# Fitting a helical minibinder to a transposase surface

The binder covers a mostly helical surface on subunit B of transposase OrfAB from Morganellaceae. Beside the helices runs a largely nonpolar strand, and charged side chains are scattered around a patch of aromatic, aliphatic and glycine residues.

The target sequence is: MWVTKPPAGGTSLSPGRERSAGLPSPNRLKQQFSPNAPNTQWCGDMTYIRIHDGWCYLATVIDLFSRRVVGMAISVSPDAELVCRALNNALETRHIKGRLIFHSDQGSQYSSNKFRRLLWRNKIIQSMSRRGHCLDNALMERVFRSLKSEWIPPEGYRDIHDAIRDITQYLGGYYNHIRPHRFNGGISPAEYERQWEEARNVSGIS

The starting binder, 67 residues long, is: MSDDERDRERFRELSNEIFERELERVKEELAVGGELSPEDLAELQRRLFRLFQQVPSFEDLERARRQ

Structure prediction before any mutation:
Amino acid sequence: MWVTKPPAGGTSLSPGRERSAGLPSPNRLKQQFSPNAPNTQWCGDMTYIRIHDGWCYLATVIDLFSRRVVGMAISVSPDAELVCRALNNALETRHIKGRLIFHSDQGSQYSSNKFRRLLWRNKIIQSMSRRGHCLDNALMERVFRSLKSEWIPPEGYRDIHDAIRDITQYLGGYYNHIRPHRFNGGISPAEYERQWEEARNVSGIS
Amino acid sequence: MSDDERDRERFRELSNEIFERELERVKEELAVGGELSPEDLAELQRRLFRLFQQVPSFEDLERARRQ
């Protein structure tokens, strides 16, 4: 069983009465768990991974349409650069045609000037949950839980090289292309996106 | 062993062979005489993620392994 530390930020909000009360809503996800197209709502989060003499840190970016991991990065330093690398990783492979919202907790990495400038340069709208958990945080936690429970060795990795190898294989390969997801009707995130694209091409007026 | 466990084991086995080739290529391109720098590790991770995003099936993994 993995022993994980809770993130320093993004803790539980007091009663939900504060959401959108009298202010522009800081949470820009409406009906956030079932967007109707890829590349409209992404979510980012981080976790700790055990290595021989400490920890390394994994940042992921997940497309909320399909639950596909579209970007990731691993480092010994849990800083703004780490989350920027995860976002750039996603931007390298995804084609964004319209409005994209990036959602996260209020962690210092996502609040950093470096990360916010990256979002701004790519015309990405930032959304942040209020302090405490929300349903989209639970989805991110489920991805990390699957990784840690079914893939990562109980004793952790020898070093960051092993972590990079093994976790990249899981998230980029097995999780995205092979692992069945009940949310997607029992198919992988990548197959869910492929079927959406195919249905658009068959039914759409070009 | 469940079908999911079998798939995970098969995937891990095939992908490890591909990883070792990519690691050697990266070490050669980056002229590493020793440990990889943090920037080299970031580049390695970037290349591996891109590779696995492009190999969506066991058949594709087998083909990539044989190359």

The binder's first helix lies across target Glu150, Trp151, Arg165, Asp166, Gln169 and Tyr174. Its second helix covers the target strand around Met72 and the helical surface around Thr168, while its third touches target Ile178.

All structures here are computed, and every verdict on binding is a prediction from the modeled interface, not a measurement. Each design is made from, and compared with, the best one so far, called the template.

## 1. R12A/F58H

What happens with R12A/F58H, which alters the binder's first and third helices? The design is predicted to bind more weakly. Binder Arg12 rests against target Trp151, hydrogen-bonds to its backbone and forms a salt bridge with target Asp166. Alanine gives up all of this and makes only a backbone hydrogen bond to target Gln169. Binder Phe58 lies against target Ile178, whereas histidine only grazes target His177.

Binder Arg8 also loses its salt bridge to target Glu150, although binder Glu20 gains one to target Arg165. Either mutation could be responsible for the decline, and neither is kept.

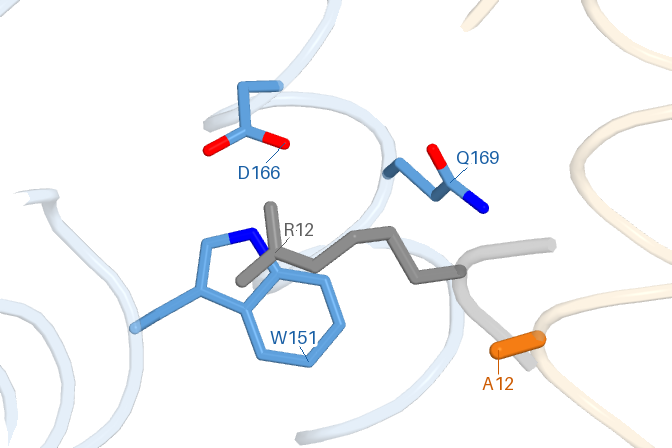
R12A is shown with target Trp151, Asp166 and Gln169, with the old side chain in gray, the new one in orange and the target residues in blue. In every panel, a dashed line is a polar contact in that particular model; the description keeps to bonds found in a majority of the models.

## 2. D7H

How does D7H, early in the first helix, affect the design? Predicted affinity stays about the same. Aspartate and histidine both merely brush target Tyr174, so removing the negative charge probably matters little this close to the edge of the interface. The template keeps Asp7.

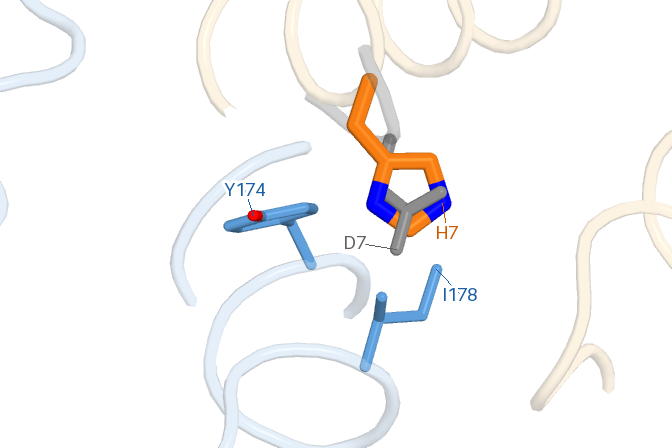
D7H is shown beside target Tyr174 and Ile178.

## 3. R8M

What does R8M do at the next position along? The calculation has no real preference. Binder Arg8 makes a salt bridge with target Glu150, hydrogen-bonds to its backbone, and lies against it and target Trp151 and Tyr174. Methionine loses the polar bonds but touches the same residues, which suggests that a long side chain can serve here without a charge. Arg8 stays.

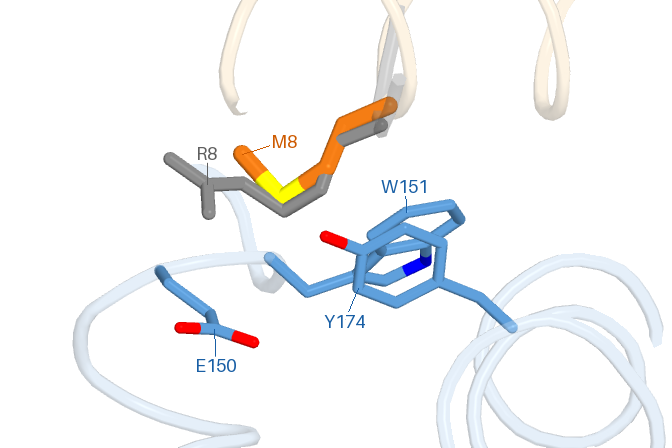
R8M is shown with target Glu150, Trp151 and Tyr174.

## 4. N16R

How does the design fare with N16R, midway along the first helix? The predicted effect is neutral. Binder Asn16 hydrogen-bonds to target Arg165 and Gln169, while the longer arginine makes only glancing contact with Gln169. Those bonds may be worth little because water can satisfy the same groups. The template is unchanged.

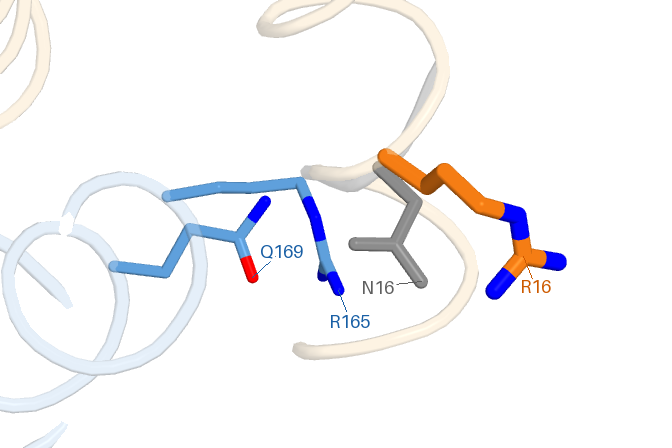
N16R is shown near target Arg165 and Gln169.

## 5. Q45I

What follows from Q45I in the second helix? The design is predicted to bind about as tightly as the template. Binder Gln45 hydrogen-bonds to the backbone of target Met72 and touches both that residue and target Ile164. Isoleucine cannot make the bond, but it extends the nonpolar contact to target Ala73 and Ile74. The extra packing may offset the lost bond, and the mutation is not carried forward.

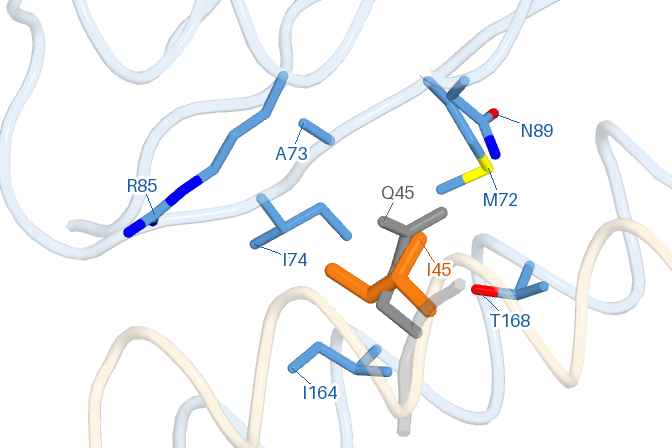
Q45I is shown among target residues including Met72, Ala73, Ile74 and Ile164.

## 6. R46K

What is the effect of R46K, also in the second helix? Predicted affinity hardly moves. Binder Arg46 lies against target Glu92 and forms a salt bridge with it. Lysine keeps the positive charge but scarcely reaches target Asn89 and Glu92, so this ion pair seems to contribute little. The template retains Arg46.

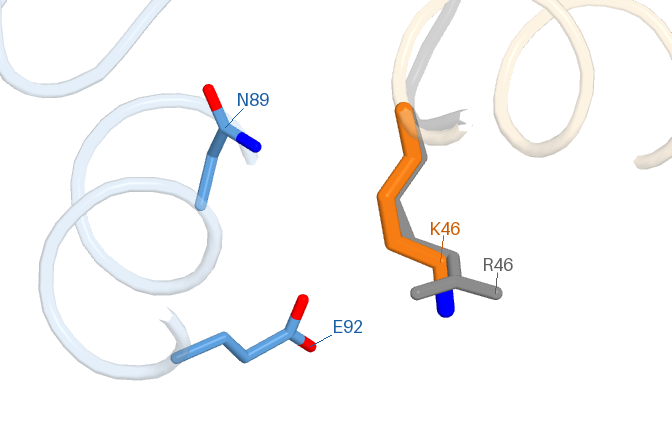
R46K is shown with target Asn89 and Glu92.

## 7. N16Q

What happens when N16Q lengthens an amide side chain in the first helix? It is neither favored nor disfavored by the calculation. Glutamine loses the hydrogen bonds to target Arg165 and Gln169 and only skims the latter. Arginine behaves much the same way, strengthening the inference that these bonds are dispensable. The starting design remains the template.

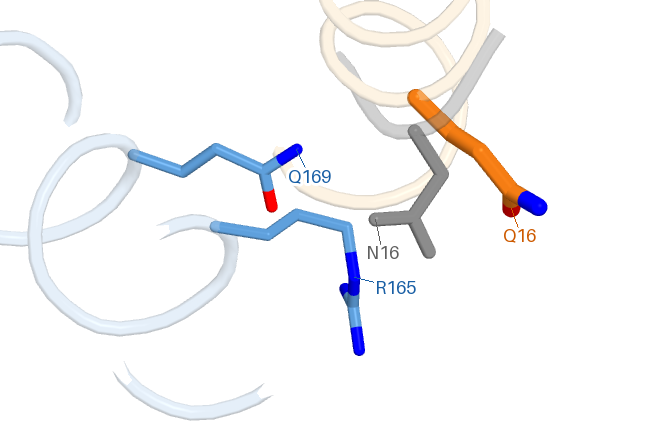
N16Q is shown beside target Arg165 and Gln169.

## 8. L23F/V32P

How does L23F/V32P, in the first helix and the loop after it, change the prediction? The design is predicted to bind more tightly. Binder Leu23 has no lasting contact with the target, but phenylalanine reaches target Arg165, whose long side chain offers a surface for an aromatic ring. Binder Glu20 also gains a salt bridge to that arginine.

At binder position 32, neither valine nor proline stays in touch with the target, though proline restricts the backbone and could help shape the loop. This design alone cannot divide the credit. Both mutations enter the template.

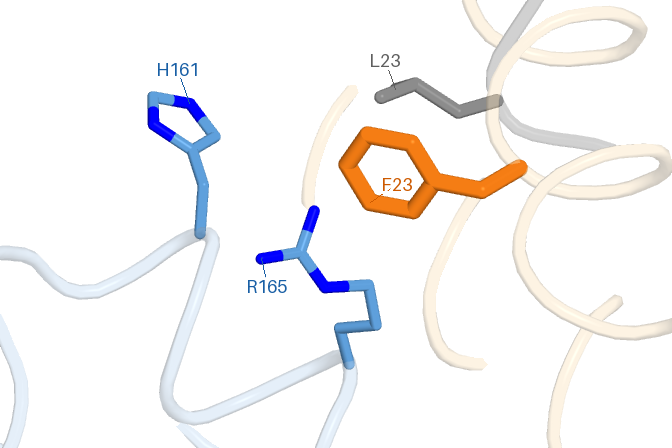
L23F is shown with target His161 and Arg165.

## 9. F23L

What if F23L restores the leucine while binder Pro32 stays? Predicted affinity is essentially unchanged. The ring's contact with target Arg165 disappears, as does the salt bridge from binder Glu20, so neither appears essential. This points toward Pro32 as a contributor to the preceding gain, although no direct contact explains its effect. The template keeps Phe23 and Pro32.

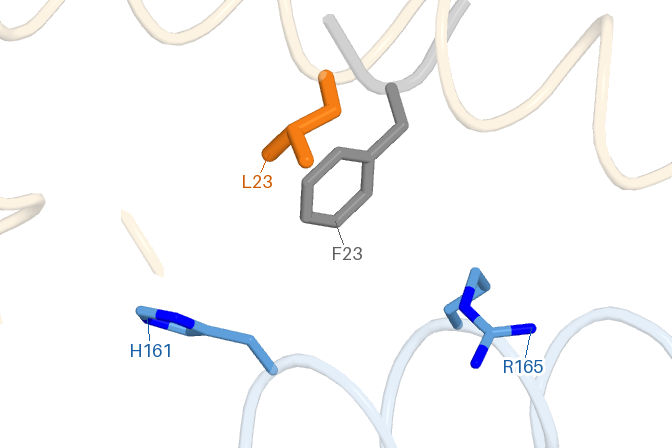
F23L is shown near target His161 and Arg165.

## 10. R12F

What does R12F do in the first helix? Predicted affinity decreases. Phenylalanine still lies against target Trp151 and adds contact with target Tyr174 and Ile178, but it cannot make arginine's hydrogen bond to the Trp151 backbone or its salt bridge to target Asp166.

Binder Arg8 also loses its hold on target Glu150. Since R8M gives up the polar bonds there without a predicted cost, the loss of Arg12's own bonds is the likelier cause. Arg12 stays in the template.

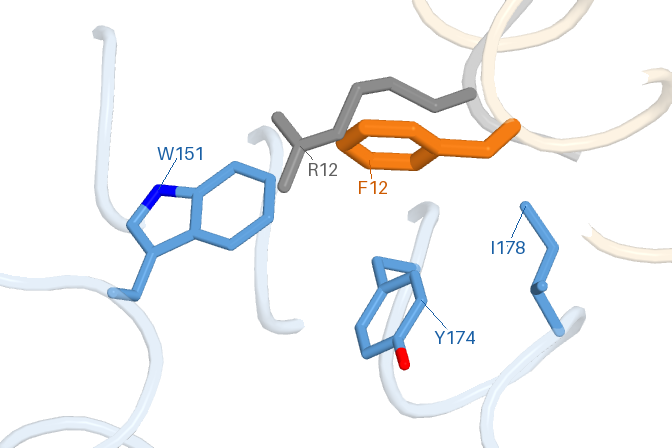
R12F is shown with target Trp151, Tyr174 and Ile178, with the old binder laid onto the new pose.

## 11. R46N

How does the second helix respond to R46N? The predicted effect is negligible. The short, neutral asparagine replaces the salt bridge to target Glu92 with hydrogen bonds to target Asn89 and Glu92. Together with R46K, this suggests that the position accepts varied polar side chains and needs no positive charge. The template is left as it is.

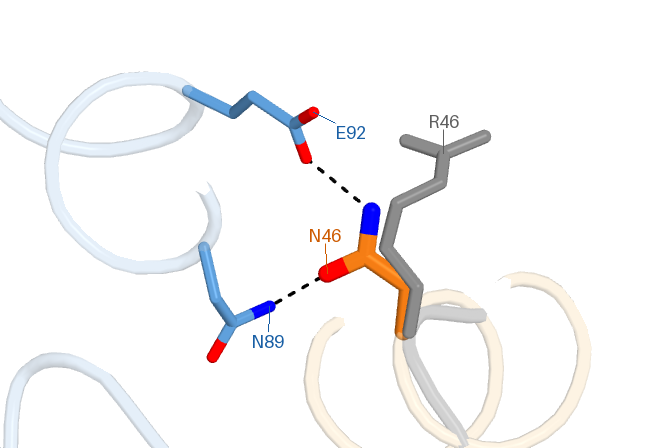
R46N is shown beside target Asn89 and Glu92.

## 12. F23Y/L41E

What comes of F23Y/L41E, which alters the first and second helices? Predicted binding is about level with the template. Binder Tyr23 exchanges packing against target Arg165 for a hydrogen bond to target His161. Binder Leu41 nestles against target Ile160, His161 and Ile164, whereas glutamate only brushes Ile164.

Meanwhile, binder Gln45 shifts from target Met72 to Ile74 and gains a hydrogen bond to target Arg85. Gains and losses may cancel, or each may be small. Neither mutation is adopted.

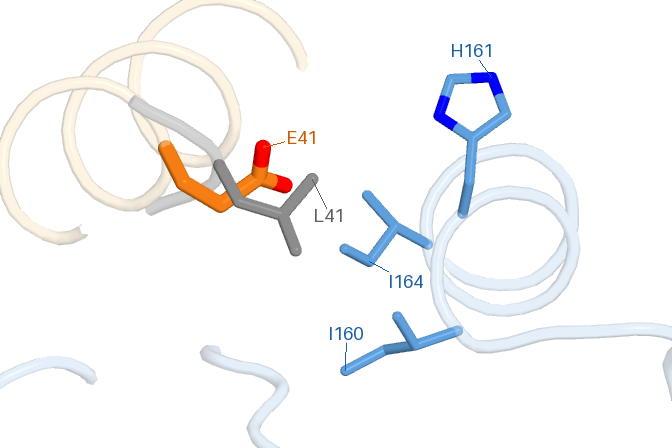
L41E is shown with target Ile160, His161 and Ile164.

## 13. F23Y

What does F23Y do by itself? The calculation rates it about the same as the template. Tyrosine, with its added hydroxyl, again hydrogen-bonds to target His161 in place of the contact with target Arg165. Since this exchange is neutral alone, L41E probably has little effect in the previous design. Phe23 remains.

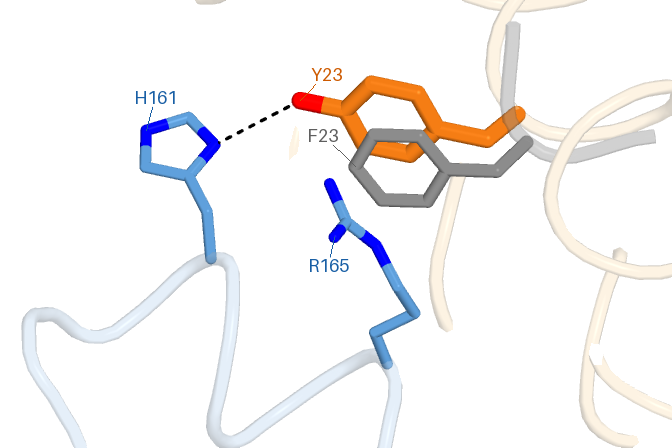
F23Y is shown beside target His161 and Arg165.

## 14. F19M

How does the design fare with F19M in the first helix? Predicted affinity increases. In the template, binder Phe19 lies against target Arg165, Thr168 and Gln169, and methionine touches the same residues. Its flexible chain may fit them more comfortably than a rigid ring does, but the contacts do not settle the reason.

Elsewhere, binder Asp4 meets target Pro180, binder Gln45 moves from target Met72 to Ile74, and binder Glu20 loses its salt bridge to target Arg165. Met19 joins the template.

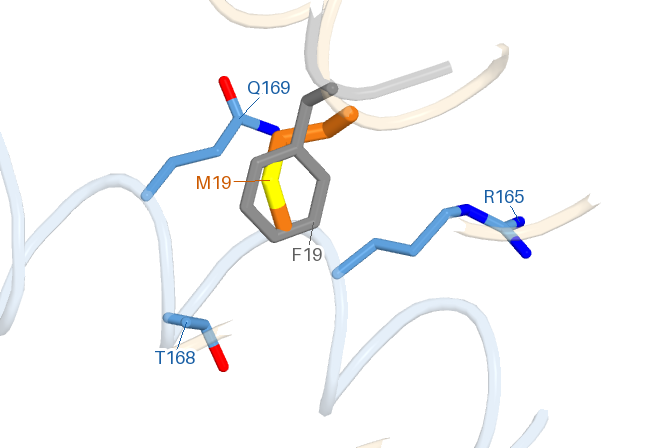
F19M is shown with target Arg165, Thr168 and Gln169.

## 15. F52M

What is the effect of F52M in the second helix? It is favored by the calculation. In the template, binder Phe52 covers target Gln169, Gly172 and Gly173, and its backbone hydrogen-bonds to target His177. Methionine preserves all of this and also reaches target Thr168, while binder Asn16 loses a backbone hydrogen bond to target Gln169.

Glycines leave the target helix's backbone exposed, and a slender, flexible side chain may follow that surface more closely. Met52 is carried forward.

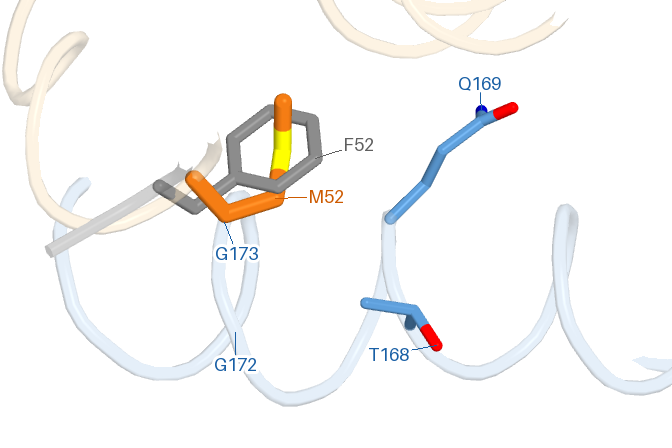
F52M is shown with target Thr168, Gln169, Gly172 and Gly173.

## What this target wants from a binder

The best design overall is design 15, which carries F19M/L23F/V32P/F52M and is predicted to bind far more tightly than the start.

Its sequence is: MSDDERDRERFRELSNEIMEREFERVKEELAPGGELSPEDLAELQRRLFRLMQQVPSFEDLERARRQ

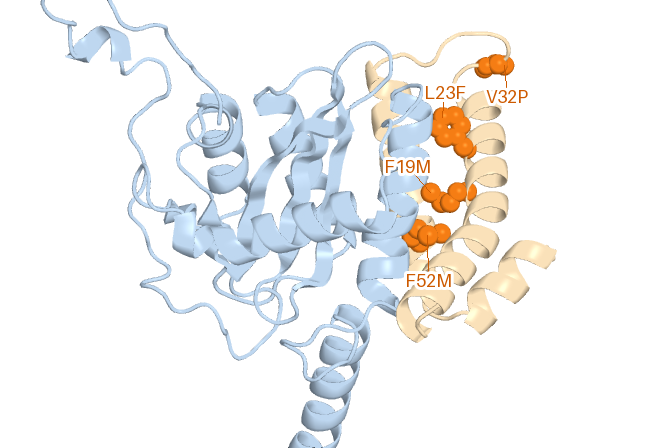
The whole final complex is shown with the target in pale blue, the binder in pale orange and the side chains that differ from the start as orange spheres.

The predictions favor flexible nonpolar side chains against the target surface from Arg165 to Gly173, with methionine preferred to phenylalanine at binder positions 19 and 52. They also favor arginine at binder position 12, where it can engage both target Asp166 and the backbone of Trp151. Phe23 and Pro32 are favored as a pair, though leucine or tyrosine does about as well at position 23 once the proline is present.

Binder Phe11, against target Tyr174 and Ile178, and binder Phe49, across the target strand, supply further nonpolar contact, but neither is varied. Binder Phe58 also touches target Ile178 and is never changed alone, so the needs of these three positions remain open.

Binder positions 7, 8, 16, 45 and 46, and probably 41, tolerate the replacements tried without any predicted gain, so a new hydrogen bond or contact is not enough reason to keep a mutation. The change the predictions most clearly advise against is giving up the polar bonds of Arg12, even in exchange for broader aromatic packing.